# Substitutions in a minibinder against the ATP synthase delta subunit

The target was the delta subunit of the sodium-specific ATP synthase from Fusobacteriia, or possibly one domain of it, and the binder was a 65-residue miniprotein.

Target sequence: MIEAQVGKRYAEAIYGIAEANNKVKELYDSLNIVMELYKGDKEFKNLVDHPLVKKEEKKEFINKVFSEFEKFSLDILCYLVEKNRLSYIRGVVAEYLKIYYTKNRIVDVEATFAIEPSEKQKAKLIEKLEKKTGKKVNLVIKINKAIIAGGIIKIGDEIIDGSVRRQLDTVARG

Starting binder: SKEFFVRLFGRVYAKVMRKLGLSEGEEERFIRRLREYIRELGEMDEEEDEELVEEGLRVFREALA

Co-folded model of the target and the binder:
């Protein structure tokens, strides 16, 4: 989408700066907090998006309210304000994380099950997925009781559906 | 308005402190930063500024609770 395309350009720029300064993780943590606030606090979002609040007023608020962040992170946030791109924080963070995963050979896996798997089952699933993909796996579990048996596994943009309904369709063929 | 910015400051600062796991001296730190911010908002009236500080602190405490 358009937000992701704008986010990609800025994420590439700020990731490069963060990498050169050994601040990649620290900047991610800061940007993620701001992104969560933007999504979850309507008045904060309105301040960020407000056409009548001057850039200097936005920067002053940001510098003071996020004063516990490292100066590097504050400078990057103020840069986004100056360019009128802080409103795209969701896309910036999403693309920043993709760059991080690519460089660190990490893949996101979302696994949906009818019943929450045990810790032992989670560990075994991670092991199998890491062997299959050749990458580190960041596993997120979702529960959907409408699944009769098996599970749905999403690796990046690909979906692997192991539900019983698909298994029943296979038997009916035979 | 100044009240809008001060209330937003209190709520956001509380959320940031929670996310960072900062707990020691929370109110002292908050009050110091809020006073600095209020000074940047414009004209200084000691009574109005203290009312703004009290309002911001009220919101900060509510957000932490």
């Amino acid at each position: 989408m358009i937000e992701a395309q704008v986010g990609k350009r800025y994420a590439e720029a700020i990731y490069g700066i963060a990498e050169a300064n050994n601040k990649v993780k620290e900047l991610y943590d800061s940007l993620n907090i701001v992104m969560e606030l933007y999504k979850g606090d309507k008045e904060f979002k309105n301040l960020v998006d407000h056409p009548l609040v001057k850039k200097e007023e936005k920067k002053e608020f940001i510098n003071k309210v996020f004063s516990e962040f490292e100066k590097f992170s504050l400078d990057i946030l103020c840069y986004l304000v100056e360019k009128n791109r802080l409103s795209y924080i969701r896309g910036v963070v999403a693309e920043y994380l993709k760059i991080y995963y690519t460089k660190n050979r990490i893949v996101d896996v979302e696994a949906t099950f009818a019943i929450e798997p045990s810790e032992k089952q989670k560990a075994k699933l991670i092991e199998k997925l890491e062997k299959k993909t050749g990458k580190k796996v960041n596993l997120v579990i979702k529960i959907n009781k409408a699944i009769i048996a098996g599970g749905i596994i999403k690796i990046g943009d690909e979906i692997i559906d192991g539900s019983v309904r698909r298994q029943l369709d296979t038997v009916a063929r035979g | 308005s100044k009240e809008f910015f001060v209330r937003l400051f209190g709520r956001v600062y509380a959320k940031v402190m929670r996310k960072l796991g900062l707990s020691e001296g929370e109110e002292e730190r908050f009050i110091r930063r809020l006073r600095e911010y209020i000074r940047e908002l414009g004209e200084m009236d000691e009574e109005e500024d203290e009312e703004l500080v009290e309002e911001g602190l009220r919101v900060f405490r509510e957000a932490l609770a």

The target's site combined a hydrophobic patch (I33, L37, F44, L47, F61, V65, F66 and F69) with a largely acidic rim (E36, D41, E43, E60 and E68) that also included K64 and S67. The binder's first helix lay along the patch, and its second ran past target E60, K64, S67 and E68.

All structures were models, and every binding outcome was predicted from them rather than measured. Each step altered the best design so far, called the reference, and was compared with it.

## Step 1: L8I/R11Y

Binder L8 rested against target E43, F44, L47 and F61, while R11 formed salt bridges with target D41 and E43. With isoleucine and tyrosine in their places, the design was inferior by the score. I8 no longer reached target F44, and Y11 only grazed target D41, so poorer packing, the lost charge pairs or both may have been responsible.

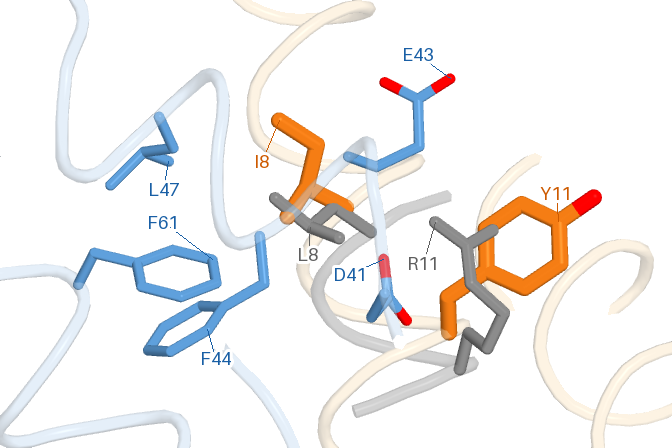
L8I/R11Y near target D41, E43, F44, L47 and F61, with old side chains in gray, new ones in orange and target residues in blue. Each close-up shows one of several predicted models, with close polar atoms joined by dashes; the text counts only contacts that most of the models share.

## Step 2: Y13D/Y37E/E40Y

Binder Y13 touched target V65 and hydrogen-bonded to target E68. Y37 lay across target E60, F61 and K64, and E40 sat close to the like-charged target E60. The variant was far less likely to bind, by the model, which could not place it reliably. Replacing two aromatic rings with carboxylates probably removed packing and introduced repulsion at the acidic rim.

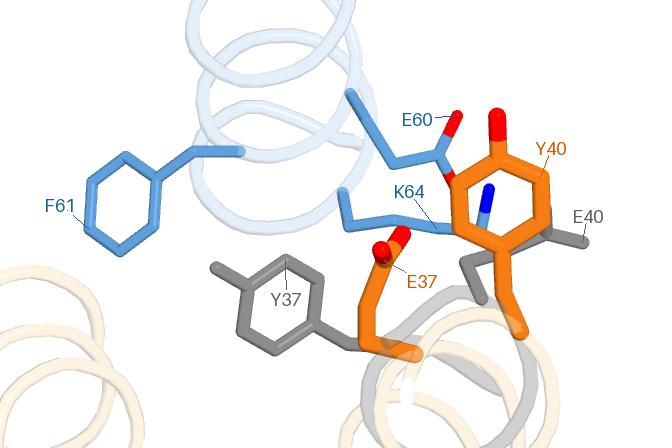
Y37E/E40Y laid onto the reference pose, with target E60, F61 and K64.

## Step 3: F9W/K19I

Binder F9 contacted target F61, K64 and V65, and K19 lay against target I33 while pairing with target E36. This combination was computed to be strongly unfavorable, and no dependable pose emerged. Tryptophan may have been too bulky for its space, and isoleucine could not form the salt bridge.

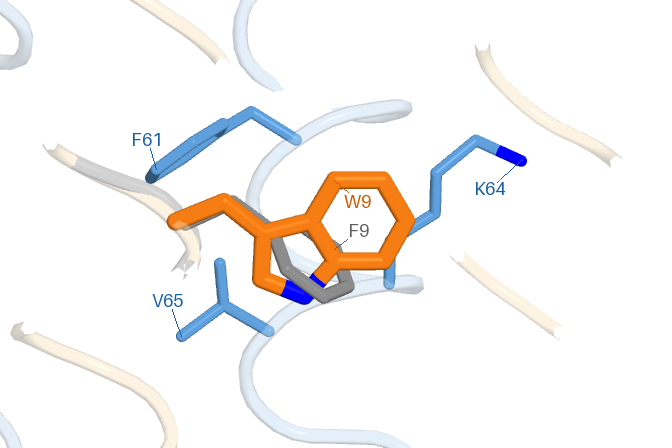
F9W beside target F61, K64 and V65.

## Step 4: R11Q/Y37Q/E40D

Glutamine replaced both binder R11, the partner of target D41 and E43, and Y37, which covered target E60, F61 and K64. Binder E40, next to target E60, was shortened to aspartate. The modelled interface deteriorated sharply. The binder shifted, all three new side chains made only glancing contact, and its L8 left target E43 and L47. The lost salt bridges and ring had plausibly helped hold the helices in position.

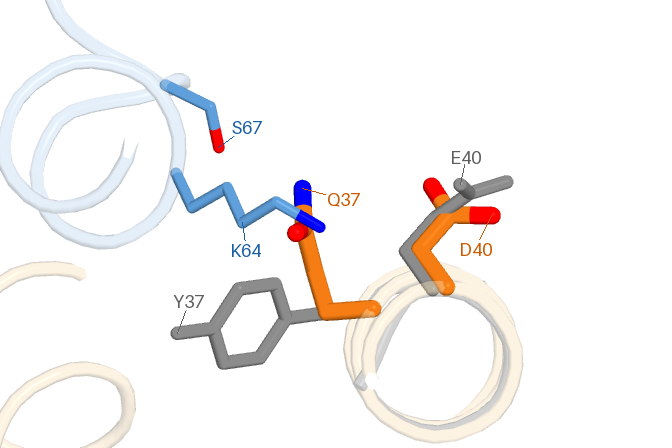
Y37Q/E40D near target K64 and S67, with the old binder laid onto the new pose.

## Step 5: V12T/L20I/E36M

Binder V12 sat among target F44, V65 and F66, L20 met target I33 and F69, and binder E36 leaned on target K64. The variant was far inferior by the score. T12 traded target F66 for F61, I20 left its hydrophobic partners for target E68, and M36 stayed on target K64. A hydroxyl in a nonpolar pocket and looser packing at the helix end were both possible causes.

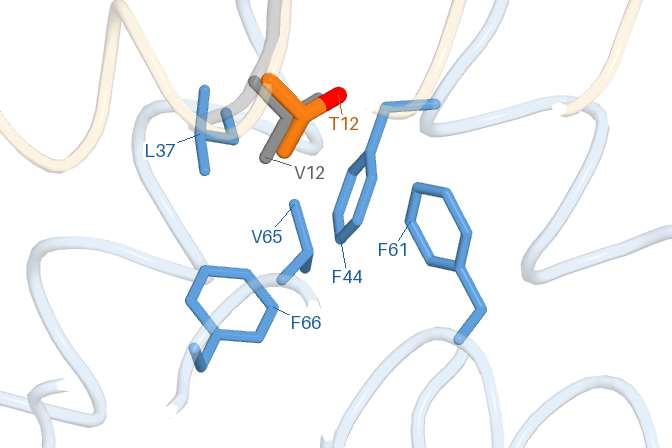
V12T among target L37, F44, F61, V65 and F66.

## Step 6: F5Y/V16T/E40S

Binder F5 touched target L47, V16 touched target F66, and E40 faced target E60. The modelled interface improved, and all three substitutions entered the reference. Y5 only brushed target L47, V53 and F61, T16 reached both target F66 and F69, and S40 hydrogen-bonded to target E60. Relief of repulsion between the glutamates was a plausible benefit, although no substitution was tested alone.

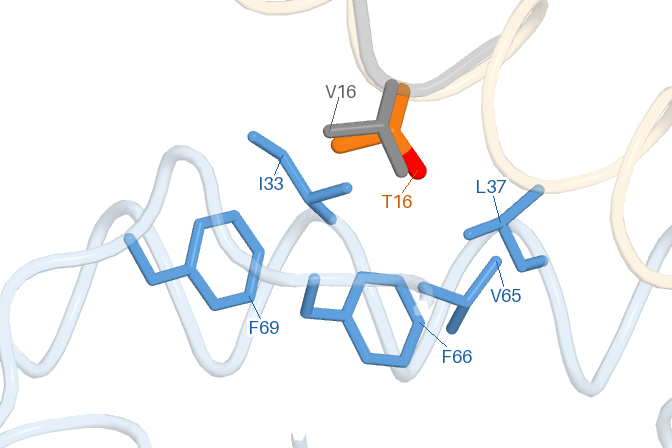
V16T with target I33, L37, V65, F66 and F69.

## Step 7: F4R/L8F/F9A

Binder F4 rested on target E43, while L8 and F9 together covered target F44, L47, F61 and V65. Predicted binding became much less likely, and the position of the binder was uncertain. Alanine probably left a cavity where F9 had been, while the ring at position 8 may have fitted poorly.

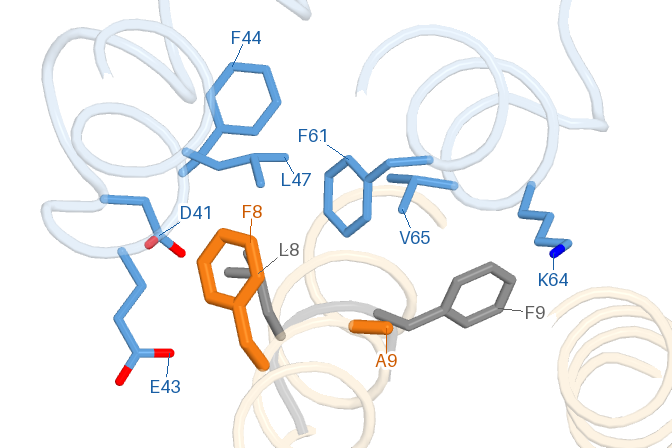
L8F/F9A with target D41, E43, F44, L47, F61, K64 and V65.

## Step 8: K19P/E36R

Binder K19 contacted target I33 and E36, whereas the binder's own E36 lay against target K64. The substitutions were computed to be unfavorable. P19 retained target I33 but lost the salt bridge, R36 scarcely met target K64, and binder T16 lost target F69. Proline may have distorted the helix, and arginine brought a like charge near the target's lysine.

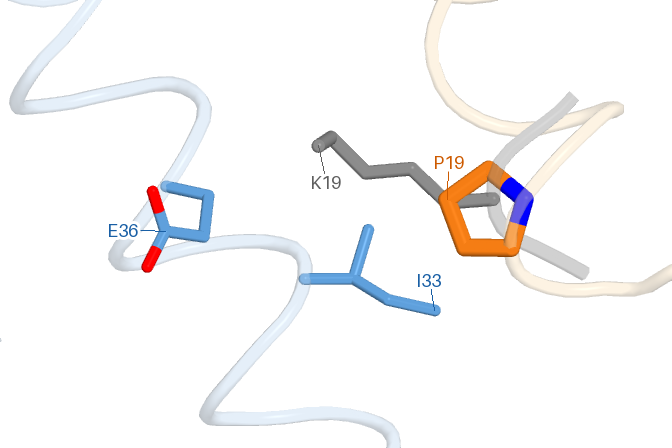
K19P beside target I33 and E36.

## Step 9: L8F/R33Q

Binder L8 contacted target E43, F44, L47 and F61, and R33 hydrogen-bonded to target S67. By the model, the variant was less likely to bind. F8 kept the same partners, but binder V12 moved from target F44 to F61, suggesting that the larger ring displaced its neighbor. Q33 touched target S67 without the hydrogen bond, and binder S40 lost its bond to target E60.

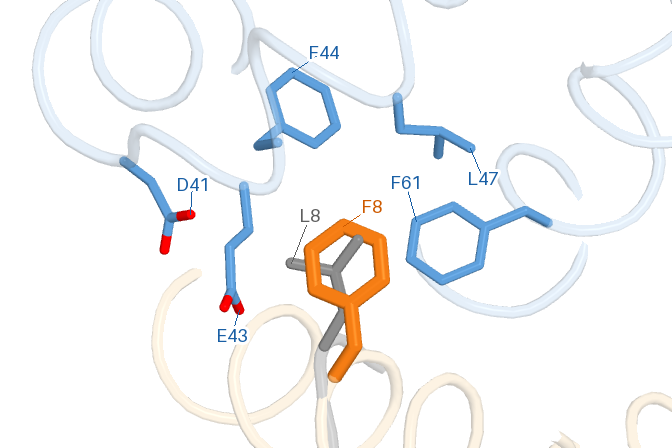
L8F with target D41, E43, F44, L47 and F61.

## Step 10: K15V/T16E/R33G

Binder K15 lay on target L37 and paired with target D41, T16 met target F66 and F69, and R33 bonded to target S67. The result was greatly inferior by the score, with no trustworthy pose. Likely costs included the missing salt bridge, a carboxylate facing aromatic rings and a helix-weakening glycine.

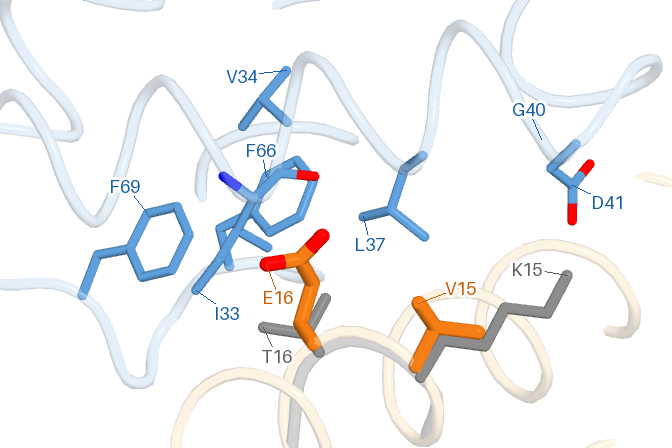
K15V/T16E laid onto the reference pose, with target I33, V34, L37, G40, D41, F66 and F69.

## Step 11: Y5H/L8W

Binder Y5 skimmed target L47, V53 and F61, while L8 lay firmly against target E43, F44, L47 and F61. The pair was computed to be highly unfavorable, and the model found no convincing arrangement. Tryptophan probably overfilled the leucine's space, in keeping with the phenylalanine variants, though histidine may have contributed.

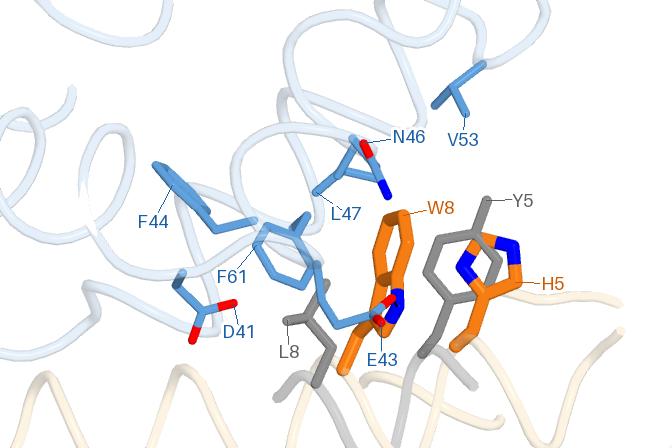
Y5H/L8W with target D41, E43, F44, N46, L47, V53 and F61.

## Step 12: E36D/Y37H

Binder E36 and Y37 both touched target K64, and Y37 also covered target E60 and F61. The modelled interface deteriorated. Yet D36 gained a salt bridge to target K64, H37 hydrogen-bonded to target E60 while retaining F61 and K64, and binder Y5 gained contacts with target E57 and F61. The contacts did not explain the result.

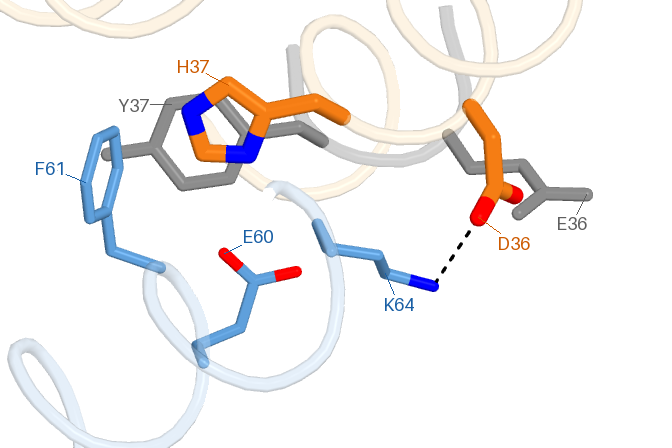
E36D/Y37H beside target E60, F61 and K64.

## Step 13: R33V/L64M

Binder R33 touched and hydrogen-bonded to target S67, while binder L64, in the third helix, had no persistent target contact. This design was superior by the score and became the reference, carrying both substitutions forward. V33 now lay against target K64, M64 remained off the interface, and binder S40 lost its hydrogen bond to target E60. Valine may have suited the lysine's aliphatic stem, but an indirect effect of methionine could not be excluded.

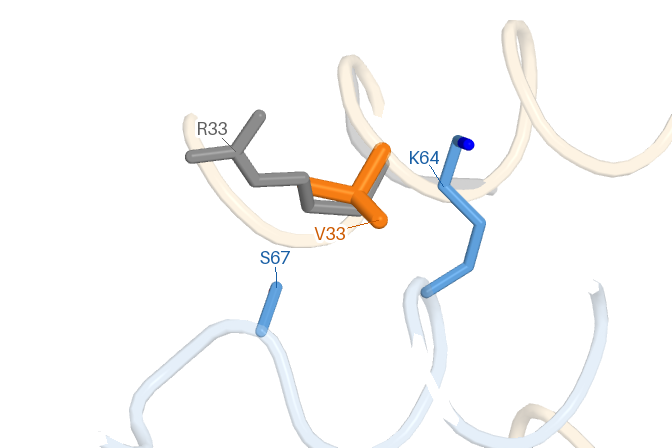
R33V near target K64 and S67.

## Step 14: F4I/K15L/Y37L

Binder F4 touched target E43, K15 engaged target L37 and D41, and Y37 spanned target E60, F61 and K64. With aliphatic residues at all three positions, the design was much less likely to bind, by the model. I4 lost steady contact, L15 kept only target L37, and L37 of the binder missed target E60. Reduced coverage and the lost salt bridge probably outweighed new contacts from binder Y5 to target L47 and F61.

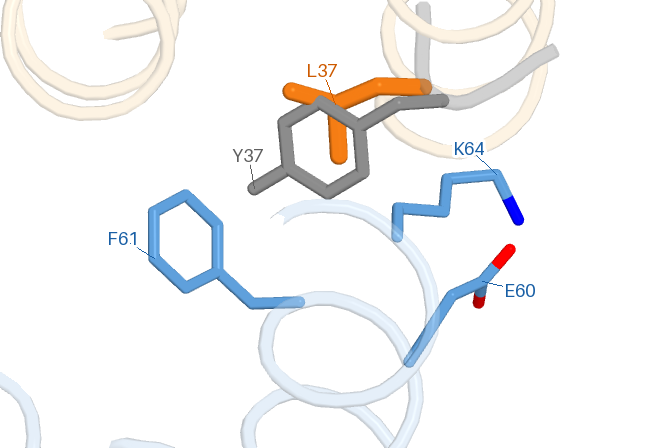
Y37L beside target E60, F61 and K64.

## Step 15: R11E/V12A/Y13L

Binder R11 paired with target D41 and E43, V12 contacted target F44, V65 and F66, and Y13 met target V65 and E68. The modelled interface deteriorated severely, leaving no reliable pose. Glutamate would be expected to repel the arginine's former partners, and the smaller residues probably left gaps over the patch.

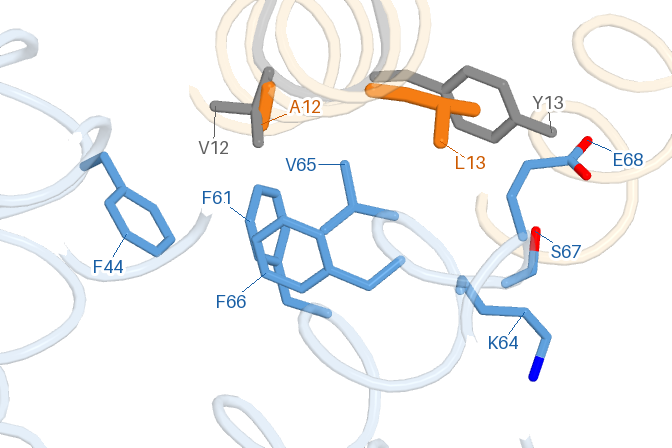
V12A/Y13L laid onto the reference pose, with target F44, F61, K64, V65, F66, S67 and E68.

## Step 16: F9M/T16D/K19V

Binder F9 lay on target F61, K64 and V65, T16 on target F66 and F69, and K19 on target I33 and E36. The variant was computed to be very unfavorable and could not be positioned with confidence. As in step 10, an acid at position 16 probably suited the aromatic surface poorly, but a ring and a salt bridge were also lost.

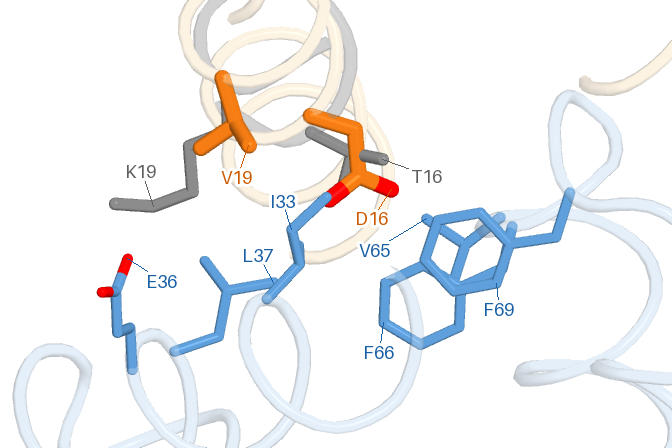
T16D/K19V laid onto the reference pose, with target I33, E36, L37, V65, F66 and F69.

## Step 17: Y13F/D45S

Binder Y13 touched target V65 and hydrogen-bonded to target E68, while binder D45 lay in a loop without lasting target contact. The score was essentially unchanged, and the reference was retained. F13 kept target V65 without the hydrogen bond, and S45 remained off the interface, suggesting that the hydroxyl at position 13 was dispensable.

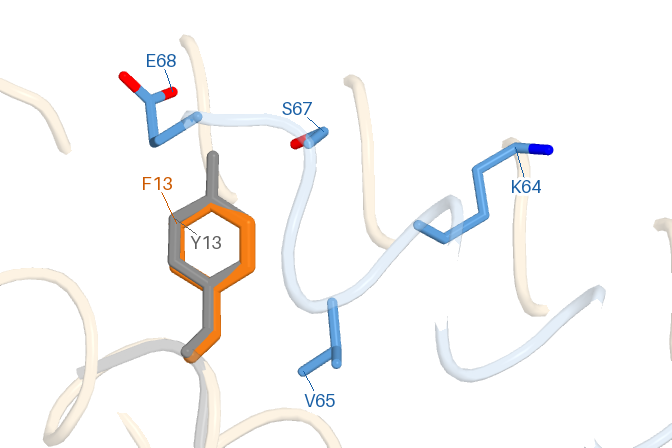
Y13F with target K64, V65, S67 and E68.

## The resulting design

The best design came from step 13 and carried F5Y/V16T/R33V/E40S/L64M. It was superior to the start by the score, and its interface was predicted with confidence.

Final binder: SKEFYVRLFGRVYAKTMRKLGLSEGEEERFIRVLREYIRSLGEMDEEEDEELVEEGLRVFREAMA

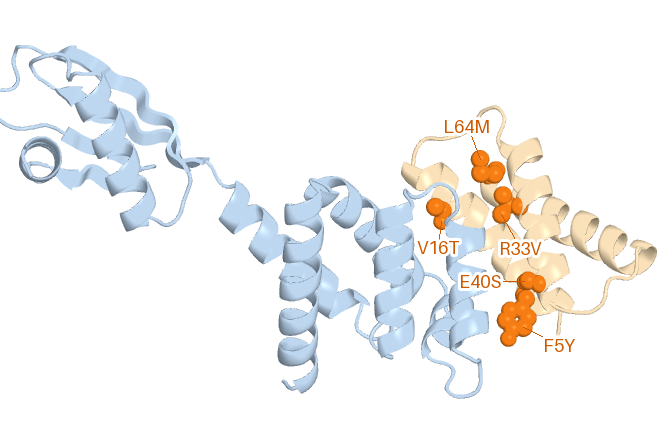
The final complex, with the target in pale blue, the binder in pale orange and side chains that differ from the start as orange spheres.

## What the predictions favored

Because substitutions came in groups, preferences at single positions remained inferences. The predictions favored closely fitted hydrophobic residues on the binder's first helix: L8, F9 and V12 over target F44, L47, F61, V65 and F66, and L20 against target I33 and F69. Position 13 accepted either tyrosine or phenylalanine, and position 16 suited a small neutral side chain such as threonine. Along the rim, the preferred designs kept binder R11, K15 and K19 paired with target D41, E43 and E36.

On the second helix, the predictions favored Y37 across target E60, F61 and K64, with valine at position 33 beside target K64 and a small uncharged residue at position 40 facing target E60. They argued against aromatic bulk at binder position 8, resizing positions 9 or 12, acids at 11, 13 or 16, proline or glycine in the contacting helices, and giving up the basic residues or the tyrosine at 37.